Engineer: The target is a bacterial short-chain dehydrogenase, possibly just one domain of it.

Its sequence is: MLIKNLAAEFGKFNIRTNAIAPGLIRTDFAKALWENPEILKASTATCPMKRIGEPDEIAGAAVFLASEAGSFVNGHTLVIDGGSIV

The starting minibinder, 93 residues long, is: SLSRKEKARRRFKKLIKMMLEDSDEEDKKLLKKILKIVPKGAAVTEDGKGFVIIIPYKDGIIVITFEINDEEALKYYAKKLKKLLKKIYKENQ

In silico complex, binder last:
């Protein structure tokens, strides 16, 4: 709701609001998860792609949403989780 | 070229200044604390299109793209940005 409300209010000013909802990403914050193979395997068990995502895979989506290529995307939450929610 | 990042930084700082000038002392104190957590505006350089704000939110991020150079739109947004940042800060606790 927050994202859609902002997109609706500010779209007329050409101010776009979107979000990225990542799955498990290989970050320093999540180091305890991805450094241990057993924990990593358990944490990615529900992910169809059977792996953690990389920071660049999130950064690329942010670039898309902010770019001309994404200029008609407004009010969208882009889930990037390797299919984990399916 | 090089001036796009500086242009984006200047426009981001202008937006923040407008927001703070519209705020009482209690809100200014809170907002300055919040702004230390929010990443500095990252310019995604596109051919003169504007600037981008990325705000951490729960386990993800919010991507706000300003593709206009209209100062009146920025003034209007500054008034709402305060409410947005306070809401996000509260929800991130």
């Amino acid at each position: 709701m927050l994202i859609k409300n902002l997109a609706a209010e500010f779209g007329k000013f050409n101010i776009r609001t979107n979000a990225i909802a990542p799955g498990l990403i290989r970050t320093d914050f999540a180091k305890a998860l991805w450094e241990n193979p057993e924990i990593l395997k358990a944490s990615t068990a529900t992910c169809p792609m059977k792996r953690i995502g990389e920071p660049d895979e999130i950064a690329g989506a942010a670039v898309f949403l902010a770019s001309e290529a994404g200029s008609f995307v407004n009010g969208h939450t882009l889930v990037i989780d390797g299919g984990s929610i399916v | 070229s090089l001036s796009r990042k500086e242009k984006a930084r200047r426009r981001f700082k202008k937006l923040i200044k407008m927001m703070l000038e519209d705020s009482d002392e209690e809100d200014k104190k809170l907002l300055k604390k919040i702004l230390k957590i929010v990443p500095k505006g990252a310019a995604v350089t596109e051919d003169g299109k504007g600037f981008v704000i990325i705000i951490p939110y729960k386990d993800g991020i919010i991507v706000i793209t300003f593709e206009i150079n209209d100062e009146e739109a920025l003034k209007y947004y500054a008034k709402k940005l305060k409410k947005l940042l306070k809401k996000i800060y509260k929800e991130n606790q």

Where does it sit on the target?

Analyst: Along a strand and the neighboring helices and loops. All structures and binding effects here are predicted by computation, and none is measured. Binder I61, V63 and T65, on strand 3, form backbone hydrogen bonds with target I20, N18 and R16. Binder strand 2 meets target L2 and A66, while binder helix 3 covers a hydrophobic patch of target F10, F13 and I15.

Engineer: What do the binder swaps I68K, Y76K and Y77L do?

Analyst: This mutant underperforms the start in silico and is dropped. On helix 3, Y76 rests against target F13, whereas K76 meets target F10. L77 keeps target I15 and adds F10, and loop position 68 has no steady contact either way. Losing two aromatic rings beside the patch may be the cost.

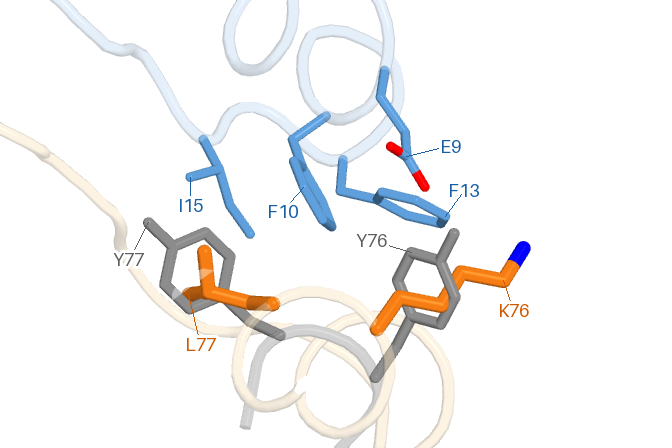
Y77L and Y76K near target F10, F13 and I15, with old side chains gray, new ones orange and target residues blue. Throughout, dashed lines are the polar contacts of just the one model drawn; the text goes by what most predictions agree on, which may be fewer bonds.

Engineer: How about G50R with L84I?

Analyst: The pair is predicted to boost binding and becomes the best design so far. On strand 2, G50 has no steady contact, but arginine forms a salt bridge with target E68, despite the like charge of target R16 nearby. On helix 3, L84 only grazes target L6, whereas I84 nestles against target L6, F10 and I15. Charge pairing, closer packing or both could be responsible.

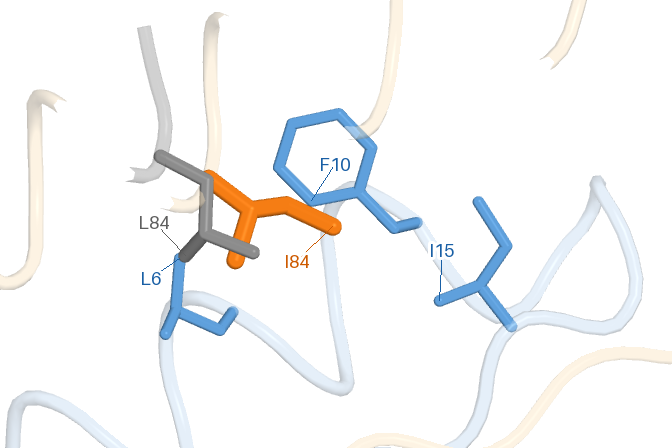
L84I beside target L6, F10 and I15, with the old binder laid onto the new pose.

Engineer: From there, what happens with R50L and Y77W?

Analyst: They are computed to be strongly unfavorable. Leucine cannot keep the salt bridge to target E68 and merely brushes target A66. W77 lies against target F13 and I15 but lacks the tyrosine's hydrogen bond to the F13 backbone. Either lost polar contact could matter.

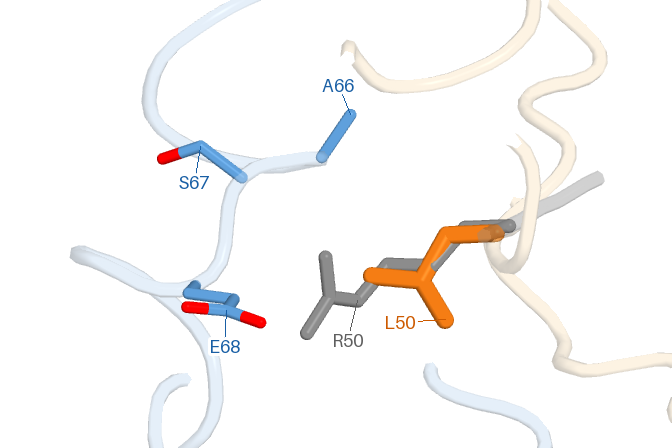
R50L with target A66, S67 and E68.

Engineer: And R50H, D59E and Y77H?

Analyst: That mutant underperforms the best design so far in silico. H50 still touches target E68, but without a salt bridge, as suits a mostly neutral side chain. H77 keeps target I15 and loses the hydrogen bond to target F13. Loop residue 59 skims target P22 before and after.

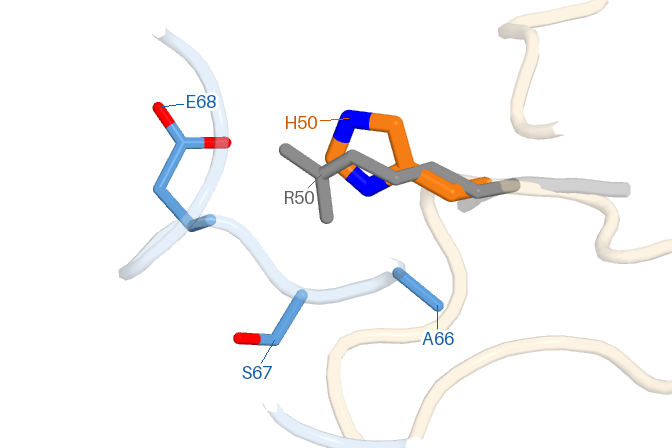
R50H near target A66, S67 and E68.

Engineer: What comes of R50I, T65F and I88N?

Analyst: They are predicted to diminish binding greatly. The mutant cannot be placed reliably on the target, so its contacts are unknown. It gives up the arginine that pairs with target E68, a small strand residue against target R16 and A66, and a helix 3 isoleucine against target L6. The blame cannot be divided among them.

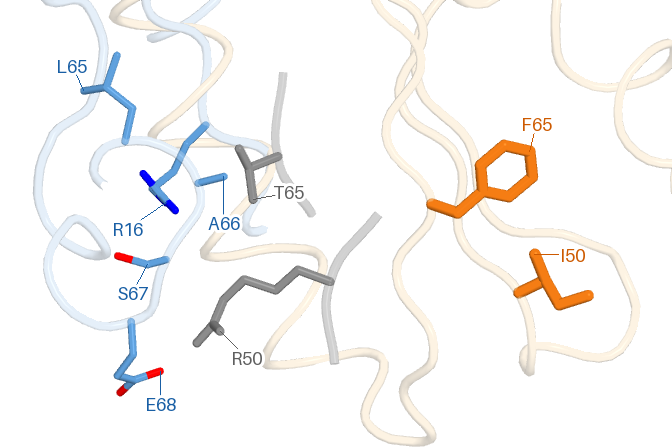
T65F and R50I near target R16, A66 and E68, with the mutant laid onto the earlier design's pose.

Engineer: What about K14I, G41N and G60L?

Analyst: This mutant outperforms the best design so far in silico and replaces it, keeping G50R and L84I. On strand 3, G60 hardly reaches target I20 and P22, while leucine covers target A19 and A21, whose small side chains plausibly leave room for it. Binder positions 14, in helix 1, and 41, in strand 1, have no steady contact before or after. Elsewhere, binder E67 gains a hydrogen bond to target N14 as Y77 loses its bond to target F13. Leucine is the likeliest contributor, though it is not isolated.

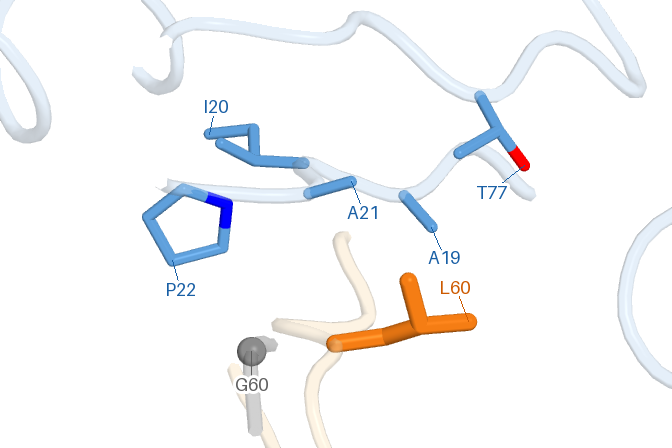
G60L with target A19, I20, A21 and P22.

Engineer: On that background, how do R50L, D59E and E72Q fare?

Analyst: They underperform by a wide margin in silico. L50 again forfeits the salt bridge with target E68, and Q72, on helix 3, loses the glutamate's contact with target F13. Binder position 59 stays at the fringe. The recurring loss suggests that the charge pair matters.

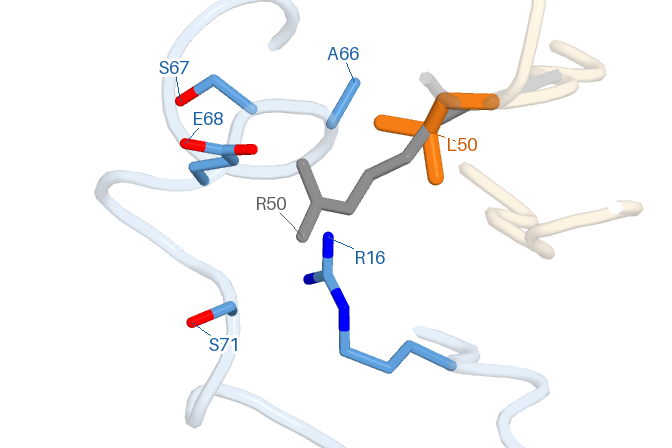
R50L among target R16, A66, S67 and E68.

Engineer: And D59E, L60H and K80E?

Analyst: A large drop in binding is predicted. The more polar H60 keeps target A21 but loses A19. On helix 3, K80 forms a salt bridge with target E9, which reversing the charge removes, although E80 still touches target F10 and adds F13. Binder E59 remains peripheral.

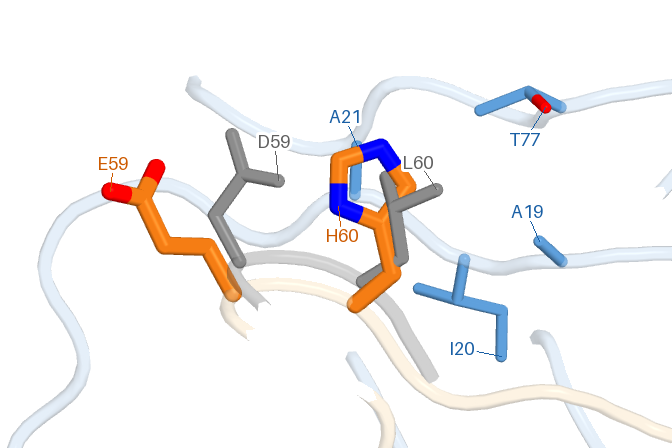
L60H and D59E near target A19, I20 and A21.

Engineer: What do V63N and K80R do?

Analyst: They are computed to be highly unfavorable. N63 preserves the backbone pairing with target N18, but trades valine's packing against target L65 for a hydrogen bond to the backbone of target A62. That may poorly repay putting an amide in a greasy spot. R80, though still positive, loses the salt bridge to target E9.

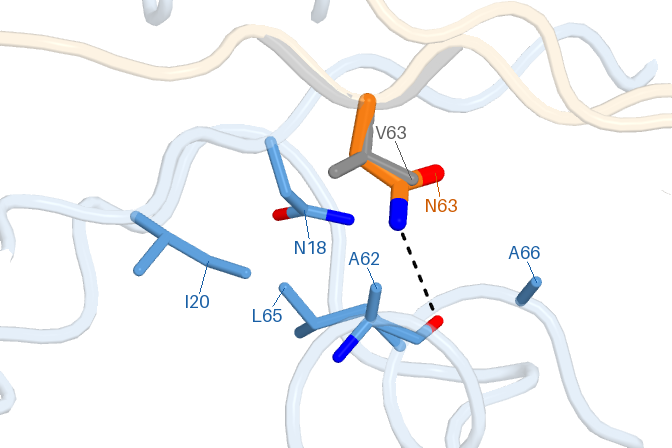
V63N with target N18, A62 and L65.

Engineer: How does T65E with D70F turn out?

Analyst: It is predicted to diminish binding sharply. E65 keeps threonine's contacts and even adds a salt bridge with target R16, so its own contacts don't explain this. Loop residue 70 loses a faint touch on target F13. Binder T45 and E67 also let go of target A66 and N14, which may contribute.

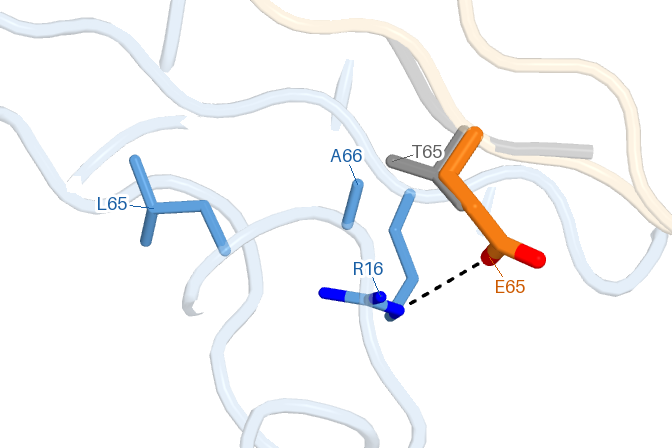
T65E beside target R16, L65 and A66.

Engineer: What about L60F, E67I and D70A?

Analyst: In silico, the mutant heavily underperforms the best design so far. F60 keeps target A21 and reaches target T77 but leaves A19, perhaps because a rigid ring fits less well than leucine. On strand 3, I67 cannot make glutamate's hydrogen bond to target N14, and A70 no longer grazes target F13.

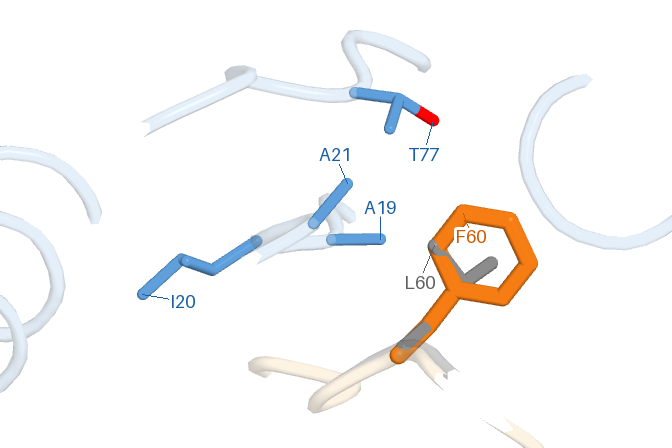
L60F with target A19, A21 and T77.

Engineer: And R50S, Y76F and Y77K?

Analyst: That combination is computed to be very unfavorable. Serine appears too short to reach target E68. Both binder tyrosines lean on target F10, and neither replacement does, although F76 keeps target F13, and K77 keeps target I15 and hydrogen-bonds to the F13 backbone.

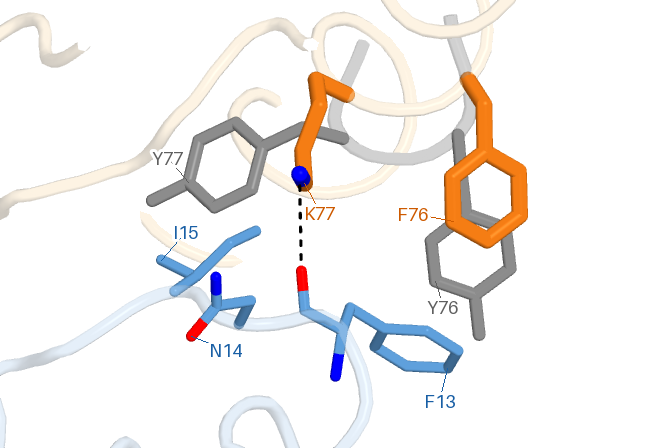
Y77K and Y76F near target F13, N14 and I15, with the old binder laid onto the new pose.

Engineer: What happens with T45S and Y76F?

Analyst: Predicted binding diminishes steeply. Loop residue 45 sheds a methyl group and its contact with target A66. Position 76 sheds a hydroxyl and its contact with target F10, and binder E67 loses target N14. Even conservative swaps seem able to unsettle this interface.

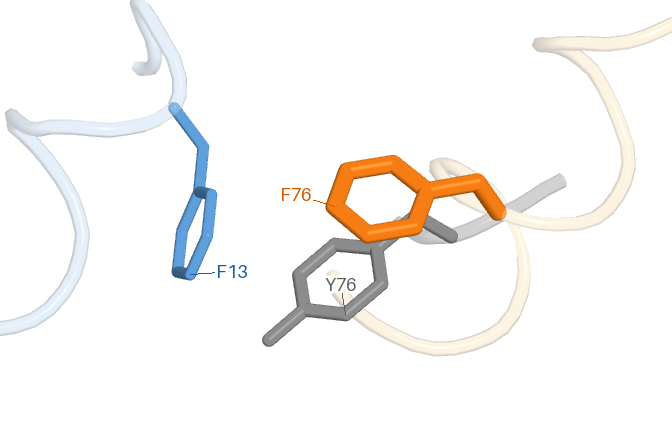
Y76F beside target F13, with the old binder laid onto the new pose.

Engineer: How do D59L, F66V and I88K compare?

Analyst: They underperform severely in silico. L59 stays marginal, strand residue V66 still meets target I15 with a smaller side chain, and K88 loses a light touch on target L2. Binder M19 and L30 gain contacts while T45, E67 and A73 each lose one. That hints at a shifted fit, but no single cause stands out.

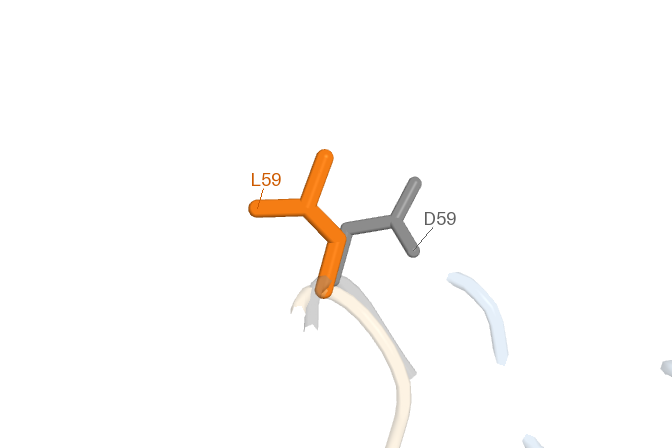
D59L, with no target residue close enough to be drawn.

Engineer: What about A73V, Y77G and K87F?

Analyst: These helix 3 swaps are predicted to diminish binding substantially. V73 loses alanine's contacts with target F13 and I15, and G77 loses tyrosine's with target F10 and I15. Glycine may also loosen the helix. F87 adds target L6 to L2, apparently too little to compensate, and binder K80 loses its salt bridge.

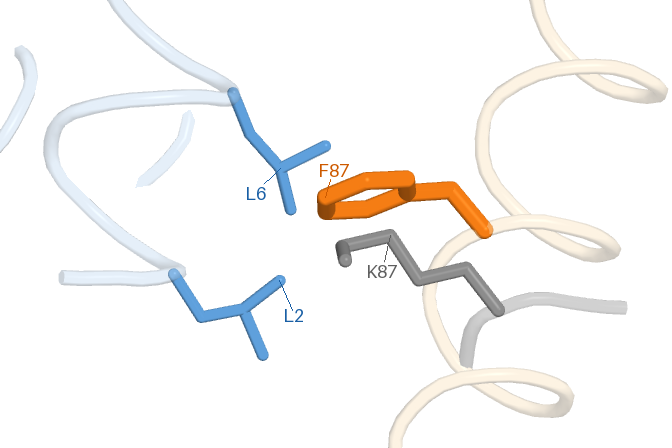
K87F near target L2 and L6, with the old binder laid onto the new pose.

Engineer: And Y76D with K87S?

Analyst: The pair is computed to be unfavorable. Short, charged D76 abandons target F10 and F13, and S87 only skims target L2 and L6, where lysine rests against L2. A new salt bridge from binder K83 to target E9 does not appear to offset the lost packing.

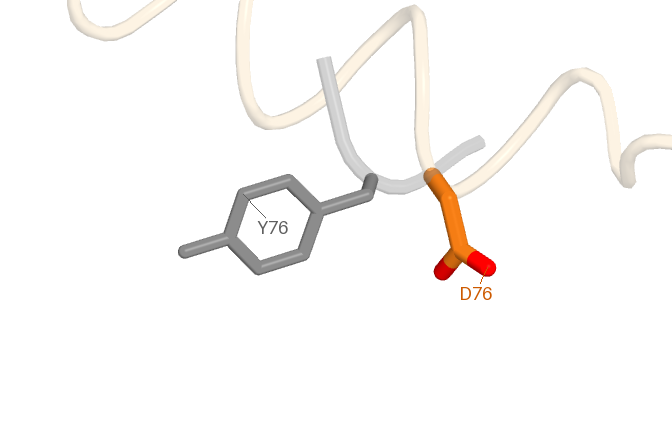
Y76D, with the old binder laid onto the new pose and no target residue near enough to draw.

Engineer: What do R50H, F66L and Y76P give?

Analyst: A mutant that greatly underperforms in silico. H50 touches target E68 without the salt bridge, while L66 keeps target I15. P76 loses target F10 and F13, and proline may distort helix 3, since binder A73 and Y77 lose contacts too.

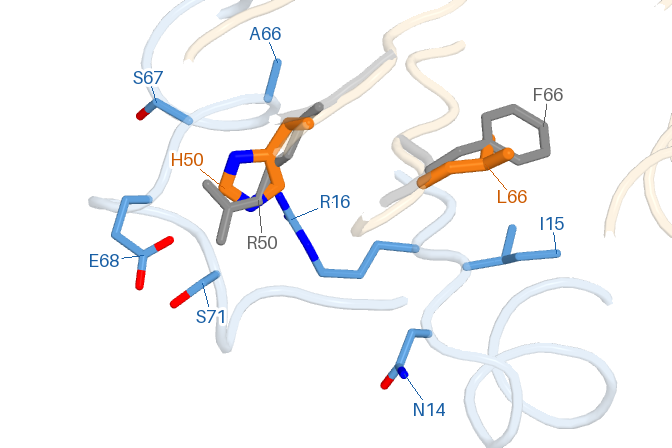
R50H and F66L with target I15, R16 and E68.

Engineer: Which design is best overall?

Analyst: The one carrying G50R, L84I, K14I, G41N and G60L. It far outperforms the start in silico, and its interface is predicted with confidence.

Its sequence is: SLSRKEKARRRFKILIKMMLEDSDEEDKKLLKKILKIVPKNAAVTEDGKRFVIIIPYKDLIIVITFEINDEEALKYYAKKLKKILKKIYKENQ

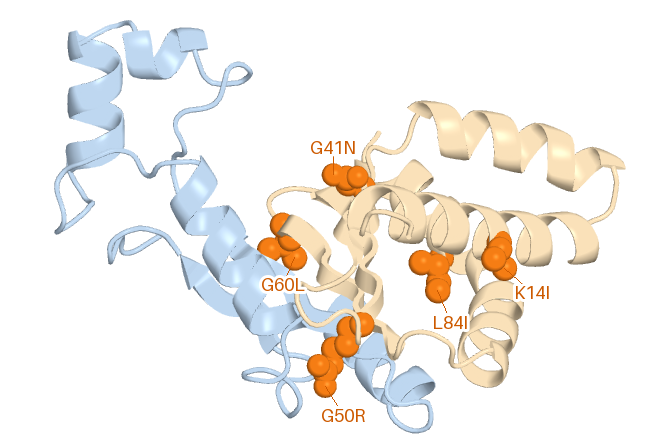
The final complex, with the target pale blue, the binder pale orange and side chains that differ from the start as orange spheres.

Engineer: So what does this target want from a binder?

Analyst: The predictions favor a strand paired through binder positions 61, 63 and 65, with leucine at 60 over target A19 and A21, valine at 63 against target L65, and glutamate at 67 bonding to target N14. They favor a helix covering target L6, F10, F13 and I15, with a small alanine at 73, tyrosines at 76 and 77, and isoleucine at 84. Around that core, binder R50 and K80 pair with target E68 and E9.

They disfavor mutants that break those salt bridges, put polar side chains at binder 60 or 63, replace T65 or either helix tyrosine, or bring glycine or proline into the helix. Because every mutant combines swaps, each preference at a single position remains an inference.